# Designing a nanobody against an immunity protein 63 domain

The target is an immunity protein 63 domain-containing protein from Eubacteriales, possibly just one domain of it: MEVKILETDELKNEMECQINSVLPDLSLNNINFSIGTDNSPEGIYIYMQNDMYHYVITEKGKVCIHRQINTEEEVLWIILNEILFQVALDYAIQNRIPGKDFRRKLFEKEIELFSKFGVNFGRRKDEEINEILKRRPYNDK

The starting binder is a nanobody: QVQLVESGGGLVQVGGSLRLSCVVSGSRFYRSDVGWYRQAPGKRREMVADIDPLYEIKYAGSVKGRFTISRDNAKKTSYLQMNNVKPEDTGVYYCRLKYRTEYWGQGTQVTVSS

Backbone model:
Amino acid sequence: MEVKILETDELKNEMECQINSVLPDLSLNNINFSIGTDNSPEGIYIYMQNDMYHYVITEKGKVCIHRQINTEEEVLWIILNEILFQVALDYAIQNRIPGKDFRRKLFEKEIELFSKFGVNFGRRKDEEINEILKRRPYNDK
Amino acid sequence: QVQLVESGGGLVQVGGSLRLSCVVSGSRFYRSDVGWYRQAPGKRREMVADIDPLYEIKYAGSVKGRFTISRDNAKKTSYLQMNNVKPEDTGVYYCRLKYRTEYWGQGTQVTVSS
């Protein structure tokens, strides 16, 4: 069965629906569902063009990141990484343990949040975190 | 599109306190390093304090124990609390925001008088 590639506004609605079914209060307002190019306003752009999804970040009038994406699942992954970081960060600030690496609560919460969207998302986030910790282990005071 | 506006500078007596603010407009504040730099006349701009998205903080040795950097992601604002100021703290204080590229504010003058 061939997977349908959604137009940009259909993609936005689908992502909002999937995300809000799990975490109803999340907003995608930080993401522009429109084409992003050099000289576009600074921000994050997600759009469909030429039967592909695109993820673009602009800074100082230049495209700094441009990824082509084949699946809605990967688009969802990218969006969740953008919006759940702030949620996990707020949690970590409110639950900081004196004398412990701040990242302990942040990473714990990220894994929890991504797991709500599927076991594979939770596992993927955990694997990313483990790679980070190999390079920079927790540093408790 | 991204703008950094420093405020809170002015005249302060030796041993006094001053709080600087940097309000950022634009996206990505919560993923960015935010820091404070200063430049005295005839000198290079030097780092004073930096706080990254994970709240890792660095201070210049000359201000450690006297200055405190903080950030409020909801308000897209960084603060520099300057306590027990010394004459050598005189200079223009600049806010710096960095994710992939860096942005600078226009600066706010701090003058420490005896």
């Amino acid at each position: 069965m061939e997977v349908k590639i959604l137009e940009t506004d259909e993609l936005k609605n689908e992502m909002e629906c999937q995300i809000n079914s799990v975490l109803p209060d999340l907003s995608l307002n930080n993401i522009n569902f429109s084409i992003g190019t050099d000289n576009s306003p600074e921000g994050i752009y997600i759009y469909m063009q030429n039967d592909m999804y695109h993820y673009v970040i602009t800074e100082k009038g230049k495209v700094c990141i441009h990824r082509q994406i084949n699946t809605e699942e990967e688009v969802l992954w990218i969006i969740l990484n953008e919006i759940l970081f702030q949620v996990a960060l707020d949690y970590a600030i409110q639950n900081r343990i004196p004398g412990k690496d701040f990242r302990r609560k942040l990473f714990e919460k990220e894994i929890e949040l991504f797991s709500k969207f599927g076991v594979n998302f939770g596992r993927r986030k955990d694997e990313e975190i483990n790679e980070i910790l190999k390079r920079r282990p927790y540093n408790d005071k | 599109q991204v703008q950094l506006v420093e405020s809170g500078g002015g005249l302060v007596q030796v041993g006094g306190s001053l709080r600087l603010s940097c309000v950022v407009s634009g996206s990505r504040f919560y993923r960015s390093d935010v820091g404070w730099y200063r430049q005295a006349p005839g000198k290079r701009r030097e780092m004073v304090a930096d706080i990254d998205p994970l709240y890792e903080i660095k201070y210049a040795g000359s201000v450690k124990g006297r200055f405190t950097i903080s950030r409020d992601n909801a308000k897209k604002t960084s603060y520099l609390q300057m306590n027990n100021v010394k004459p050598e703290d005189t200079g223009v204080y600049y806010c710096r925001l960095k994710y992939r590229t860096e942005y600078w504010g226009q600066g706010t003058q701090v003058t420490v008088s005896s």

Numbering runs sequentially along each chain, without an antibody scheme. The site has a helical side, where hydrophobic target residues F85, L89, I93, F102 and L106 meet the binder's CDR1 and CDR2 loops. CDR3 lies along the strand side, by target E59, K60 and I65, and also reaches target E42.

All structures and changes in binding here are predicted, not measured. Each step mutates the current lead, the best design so far, and is compared with it.

## CDR1 and CDR2 on the helices

Step 1. Is L54Q, in CDR2, bad news for binding?

Prediction: yes, binding suffers. Binder L54 rests against target F85, R103 and L106, whereas the glutamine variant cannot be placed reliably on the target. A flexible polar amide is probably a poor substitute for leucine in these largely greasy surroundings.

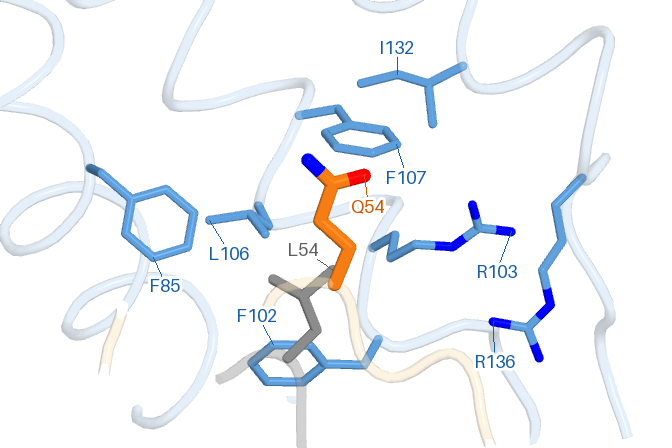
L54Q beside target F85, R103 and L106, with the old side chain gray, the new one orange and target residues blue. In every panel, a dashed line is a polar contact in that particular model; the description keeps to bonds found in a majority of the models.

Step 2. Were the binder to carry S27R and R31V in CDR1, how would it fare?

Prediction: likely worse than the current lead. Binder S27 has no lasting contact, but R31 forms a salt bridge with target E82, hydrogen-bonds to the N81 backbone and leans on F85. Valine can supply neither polar interaction, which may explain the loss. Still, the variant has no dependable pose, and the added arginine could share the blame.

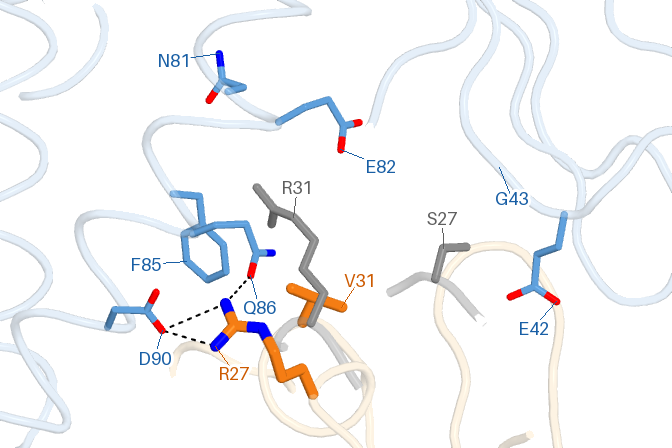
R31V and S27R with target E42, N81, E82 and F85.

## CDR3 along the strands

Step 3. Do R100K and Y103H, in CDR3, improve recognition of the target?

Prediction: no, recognition is about the same. Binder R100 lies against target E59 and I65, and lysine shifts to C64 and I65. Histidine keeps the hydrogen bond from binder Y103 to the target E42 side chain, but not the one to the K60 backbone. Binder R31 also loses its salt bridge. These conservative swaps are tolerated but not kept.

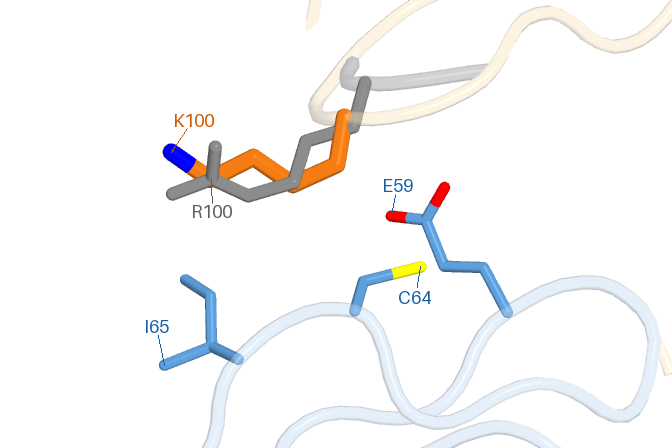
R100K with target E59, C64 and I65.

Step 4. Do T101W and Y103E, also in CDR3, strengthen or weaken the complex?

Prediction: they weaken it. Binder T101 hydrogen-bonds to target E59 through both backbone and side chain, while Y103 engages E42 and K60. The variant settles into no trustworthy pose. Tryptophan trades a small hydroxyl-bearing side chain for a bulky ring, and glutamate brings negative charge toward acidic E42, so either could be responsible.

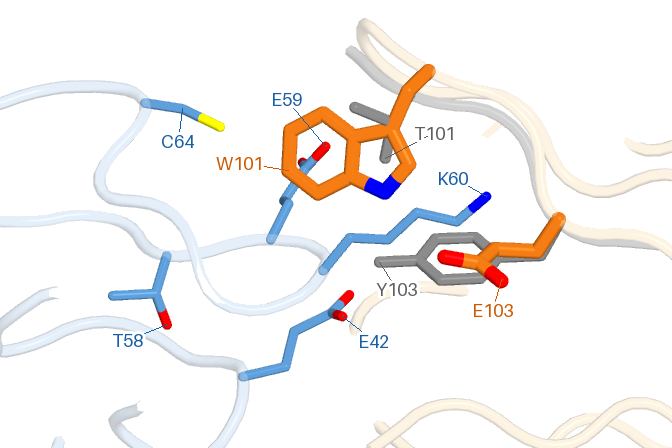
T101W and Y103E, laid onto the earlier design's pose, with target E42, E59 and K60.

## Around target F85

Step 5. Does L54F, in CDR2, spell trouble for binding?

Prediction: no, the news is neutral. Phenylalanine touches the same target residues as leucine: F85, R103 and L106. The patch seems to accept either hydrophobic shape, and the current lead stays.

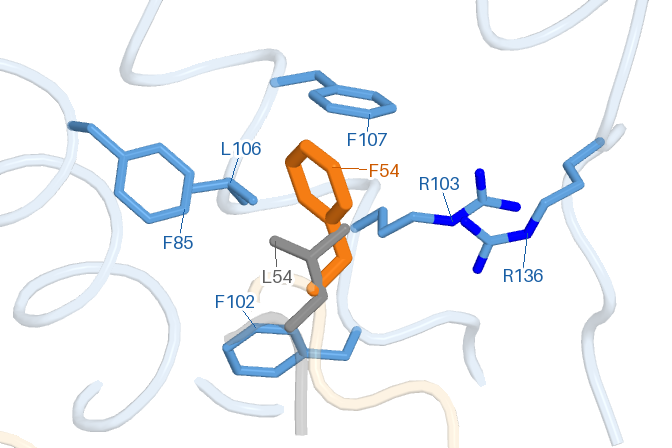
L54F with target F85, R103 and L106.

Step 6. How would a binder with Y30G in CDR1 compare with the current lead?

Prediction: likely on par. Binder Y30 covers target F85 and Q86, which glycine merely grazes. Elsewhere, binder R31 loses its bridge to target E82, and Y55 leaves target L89. The contacts do not explain why this costs so little, but a visible contact is evidently not always a necessary one. Tyrosine stays.

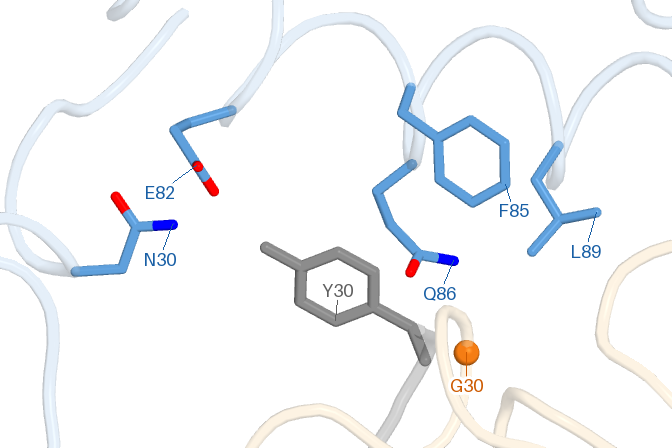
Y30G with target F85, Q86 and L89.

## Across the strands and helices

Step 7. Does R100Y, in CDR3, give better recognition of the target?

Prediction: yes, recognition improves greatly. Where arginine meets only target E59 and I65, tyrosine spreads over I57, E59, C64 and I65, and its backbone hydrogen-bonds to E59. Binder T101 also settles against E59, although a few contacts elsewhere lapse.

Despite the nearby glutamate, neither arginine nor lysine forms a salt bridge here. A broad ring probably suits this mostly nonpolar strand surface better than a charged chain. R100Y is carried forward.

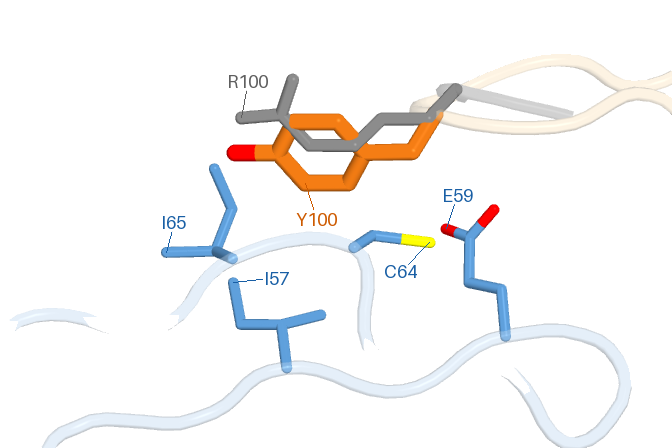
R100Y with target I57, E59, C64 and I65.

Step 8. Is the complex stronger or weaker with S32K in CDR1 and L54F in CDR2?

Prediction: stronger. Binder S32 has no regular partner, while lysine reaches target E42 to form a salt bridge. Phenylalanine at 54 adds target L106 to the F85 and R103 that leucine touches in this lead. Since L54F alone was neutral earlier, the new charge pair is the likelier cause, but lysine is never tried alone. Both mutations join the current lead.

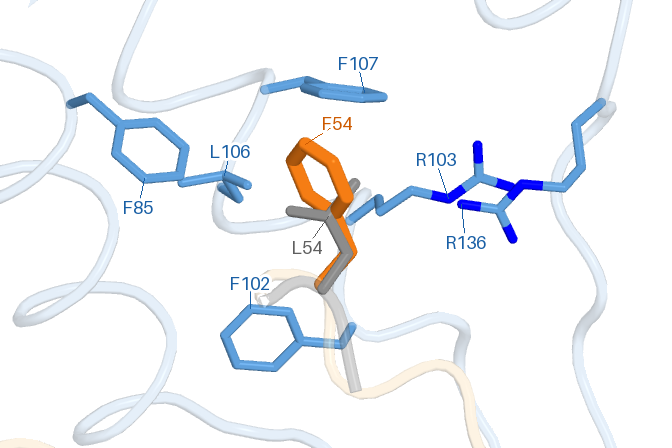
L54F with target F85, F102, R103 and L106.

Step 9. Are Y55F in CDR2 and Y99R in CDR3 bad news for binding?

Prediction: no, good news, as binding improves. Both rings at binder position 55 sit against target I93, R96 and F102, and both residues at 99 only brush target E59. The contacts therefore leave the gain unexplained. Dropping a hydroxyl may suit the hydrophobic patch, or arginine may complement the acidic surface nearby. Both mutations are kept.

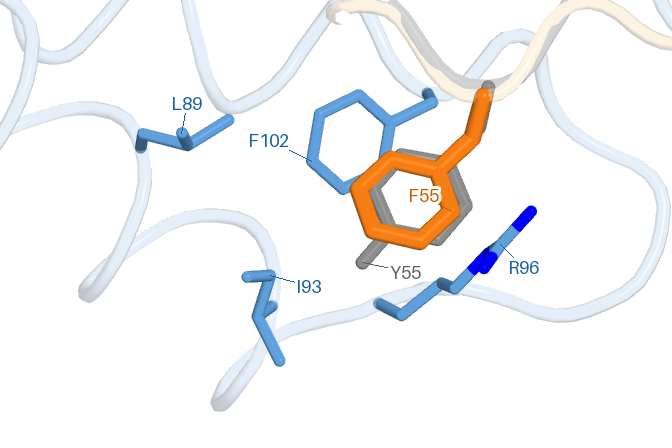
Y55F with target L89, I93, R96 and F102.

Step 10. Were the binder to carry G26S in CDR1 and E56D in CDR2, how would it do?

Prediction: likely level with the current lead. Binder G26 hardly reaches target E42. Serine hydrogen-bonds to it, but binder S27 and R28 lose their own bonds to that residue. The shorter aspartate at 56 preserves the salt bridge to target R136 while giving up the packing against it. Neither mutation is adopted.

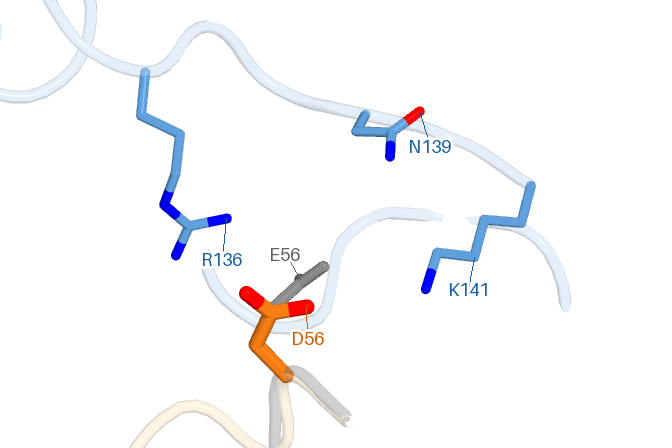
E56D with target R136, N139 and K141.

## The helical face and CDR1

Step 11. Does Y30D, in CDR1, sharpen recognition of the target?

Prediction: no, recognition is essentially unaffected. Aspartate exchanges tyrosine's packing on target F85, Q86 and L89 for a hydrogen bond to Q86, and binder R31 loses its bond to the target N81 backbone. As with glycine, the ring appears dispensable. The current lead stands.

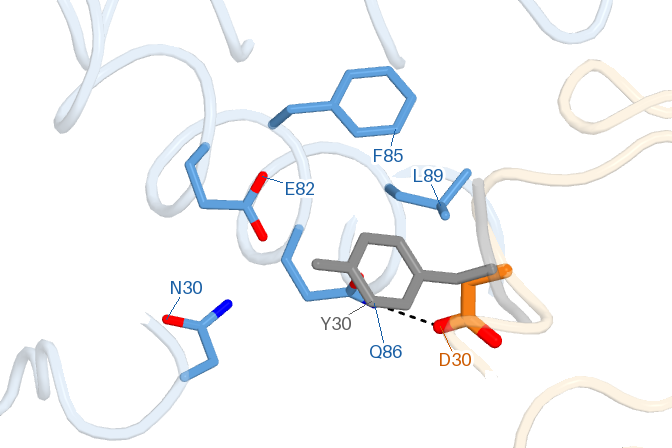
Y30D with target E82, F85, Q86 and L89.

Step 12. Do F54A and F55I, in CDR2, tighten or loosen the complex?

Prediction: they loosen it. Binder F54 covers target F85, R103 and L106, but alanine just skims F102 and L106. Isoleucine at 55 keeps target F102 and loses I93 and R96. Both replacements are hydrophobic, so size and shape probably matter too, though their separate costs are unknown.

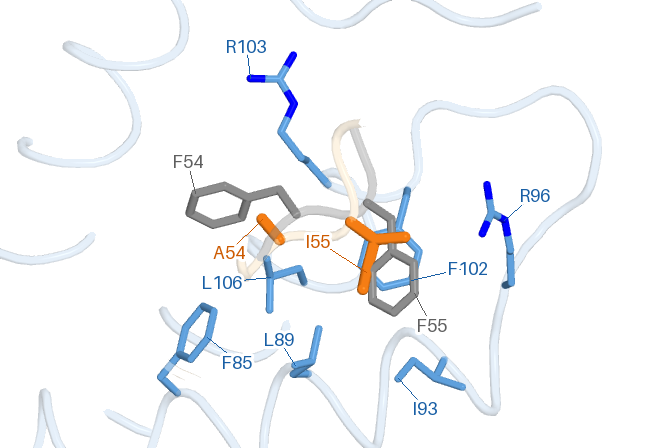
F54A and F55I with target F85, I93, R96, F102, R103 and L106.

Step 13. Do R28Y and R31K, in CDR1, hurt binding?

Prediction: yes, binding declines. Tyrosine at 28 stays on target I44 and gains a hydrogen bond to E59, but forfeits arginine's salt bridge to E82. Lysine at 31 reproduces arginine's contacts with target N81, E82 and F85. The missing bridge is one suspect, yet with other contacts gained, the cause remains unclear.

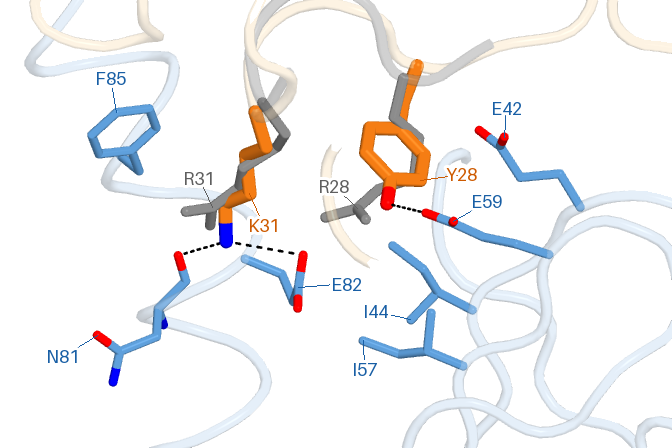
R28Y and R31K with target I44, E59, N81, E82 and F85.

Step 14. With Y30K in CDR1 and F55I in CDR2, how would the binder fare?

Prediction: likely worse than the current lead. Lysine keeps target Q86 but lets go of F85 and L89, while isoleucine again retains only target F102. Position 30 has tolerated losing its ring, and F55I now appears in two setbacks. That suggests a need for a ring at 55, without clearing the lysine.

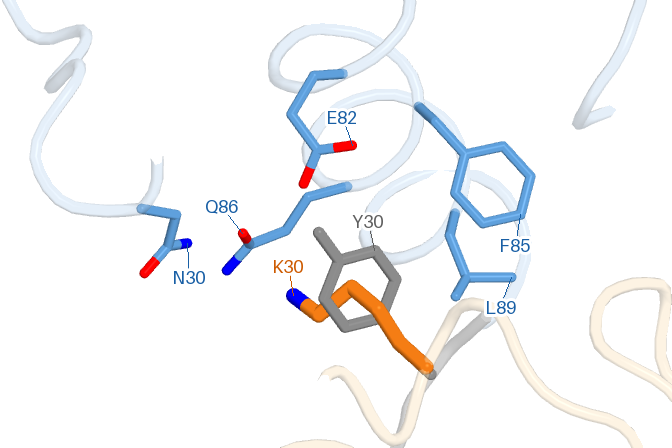
Y30K with target F85, Q86 and L89.

## The loops around target E42 and E59

Step 15. Do F54Y in CDR2 and R99N in CDR3 confer improved recognition?

Prediction: no, recognition holds about steady. Tyrosine preserves phenylalanine's contacts with target F85, R103 and L106. Asparagine hydrogen-bonds to target E59, which arginine scarcely touches. Unless the effects cancel, position 54 has room for a hydroxyl and position 99 does not need a charge. The current lead is unchanged.

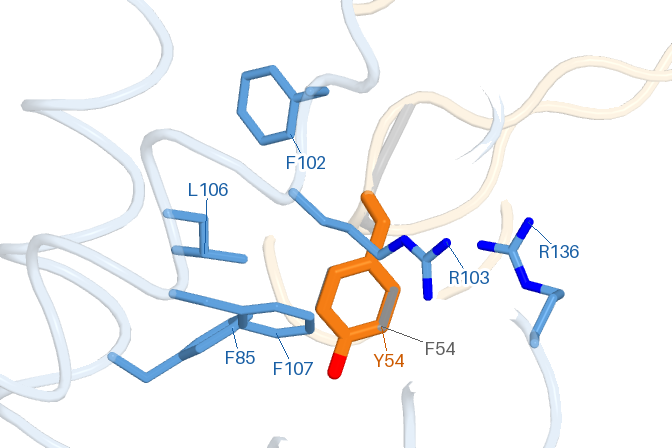
F54Y with target F85, R103 and L106.

Step 16. Does R28F, in CDR1, strengthen or weaken the complex?

Prediction: it does neither. Phenylalanine loses the salt bridge to target E82 but lies against target N30, E42 and I44, keeping the backbone hydrogen bond to E42. Binder Y100 and T101 give up some contact with target E59. The bridge thus seems replaceable, so its loss alone is a doubtful explanation for step 13. Arginine stays.

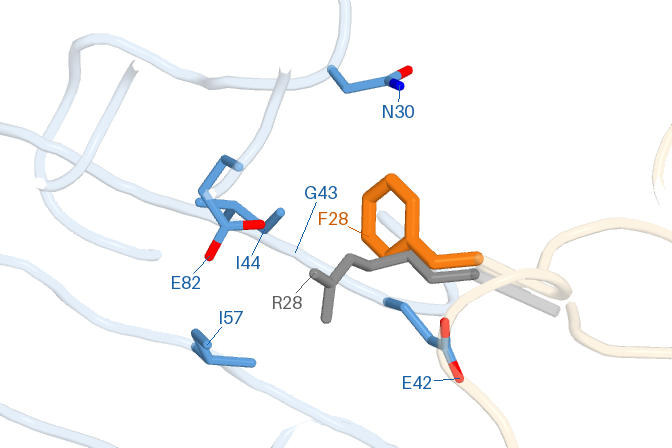
R28F with target N30, E42, I44 and E82.

Step 17. Are G26Y and Y30M, in CDR1, bad news for binding?

Prediction: yes, binding suffers badly. Methionine keeps tyrosine's contacts with target F85, Q86 and L89. The new ring at 26 presses on target E42, which glycine only grazes, and binder S27 and R28 lose their hydrogen bonds to it. Those bonds also vanish in step 10 without harm, so they hardly explain so large a drop. Bulk at 26 may distort the loop, but that mutation is not isolated.

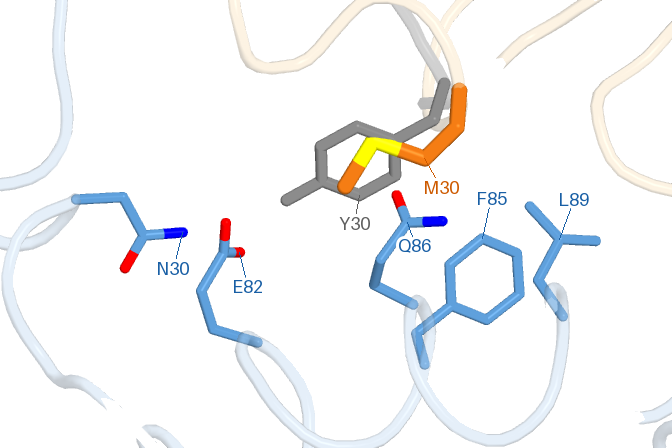
Y30M with target F85, Q86 and L89.

Step 18. Were the binder to carry D52Q in CDR2 and T101N in CDR3, where would it stand?

Prediction: likely below the current lead. Position 52 is only marginally in touch with target R136, before and after. Asparagine at 101 retains the backbone hydrogen bond to target E59 and the contact with K60, but loses threonine's side-chain bond and packing with E59. That loss is a plausible cause, though removing the charge at 52 could also matter.

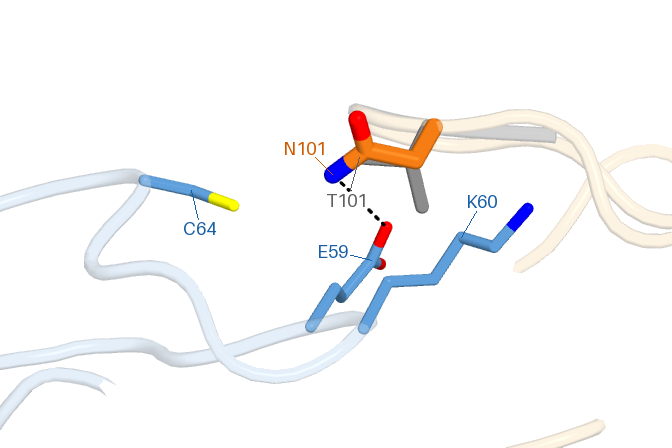
T101N with target E59, K60 and C64.

## The whole interface

The best design comes from step 9 and carries S32K, L54F, Y55F, Y99R and R100Y. It has a confidently modelled interface and is predicted to bind far better than the start.

Its sequence is: QVQLVESGGGLVQVGGSLRLSCVVSGSRFYRKDVGWYRQAPGKRREMVADIDPFFEIKYAGSVKGRFTISRDNAKKTSYLQMNNVKPEDTGVYYCRLKRYTEYWGQGTQVTVSS

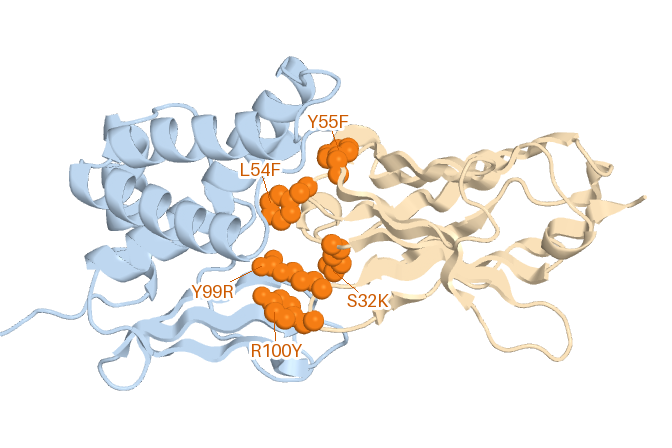
The final complex, with the target pale blue, the binder pale orange and side chains that differ from the start as orange spheres.

The predictions favor a binder that covers hydrophobic surface on both sides of the site. The clearest preference is for tyrosine at binder position 100, over target I57, C64 and I65. On the helices, they favor a sizeable hydrophobic or aromatic side chain at 54 (leucine, phenylalanine or tyrosine) and a ring at 55.

Around these, the favored design answers the target's charges: binder K32 pairs with target E42 and E59, R31 with E82, and an acid at 56 with R136. Binder T101 and Y103 add hydrogen bonds along the target's E59 and K60 stretch and to E42. Positions 28, 30 and 99 look more forgiving.

The predictions argue against glutamine at 54. More tentatively, because these mutations come in pairs, they disfavor shrinking 54 and 55, placing bulk at 26, replacing R31 or T101, and putting an acid at 103.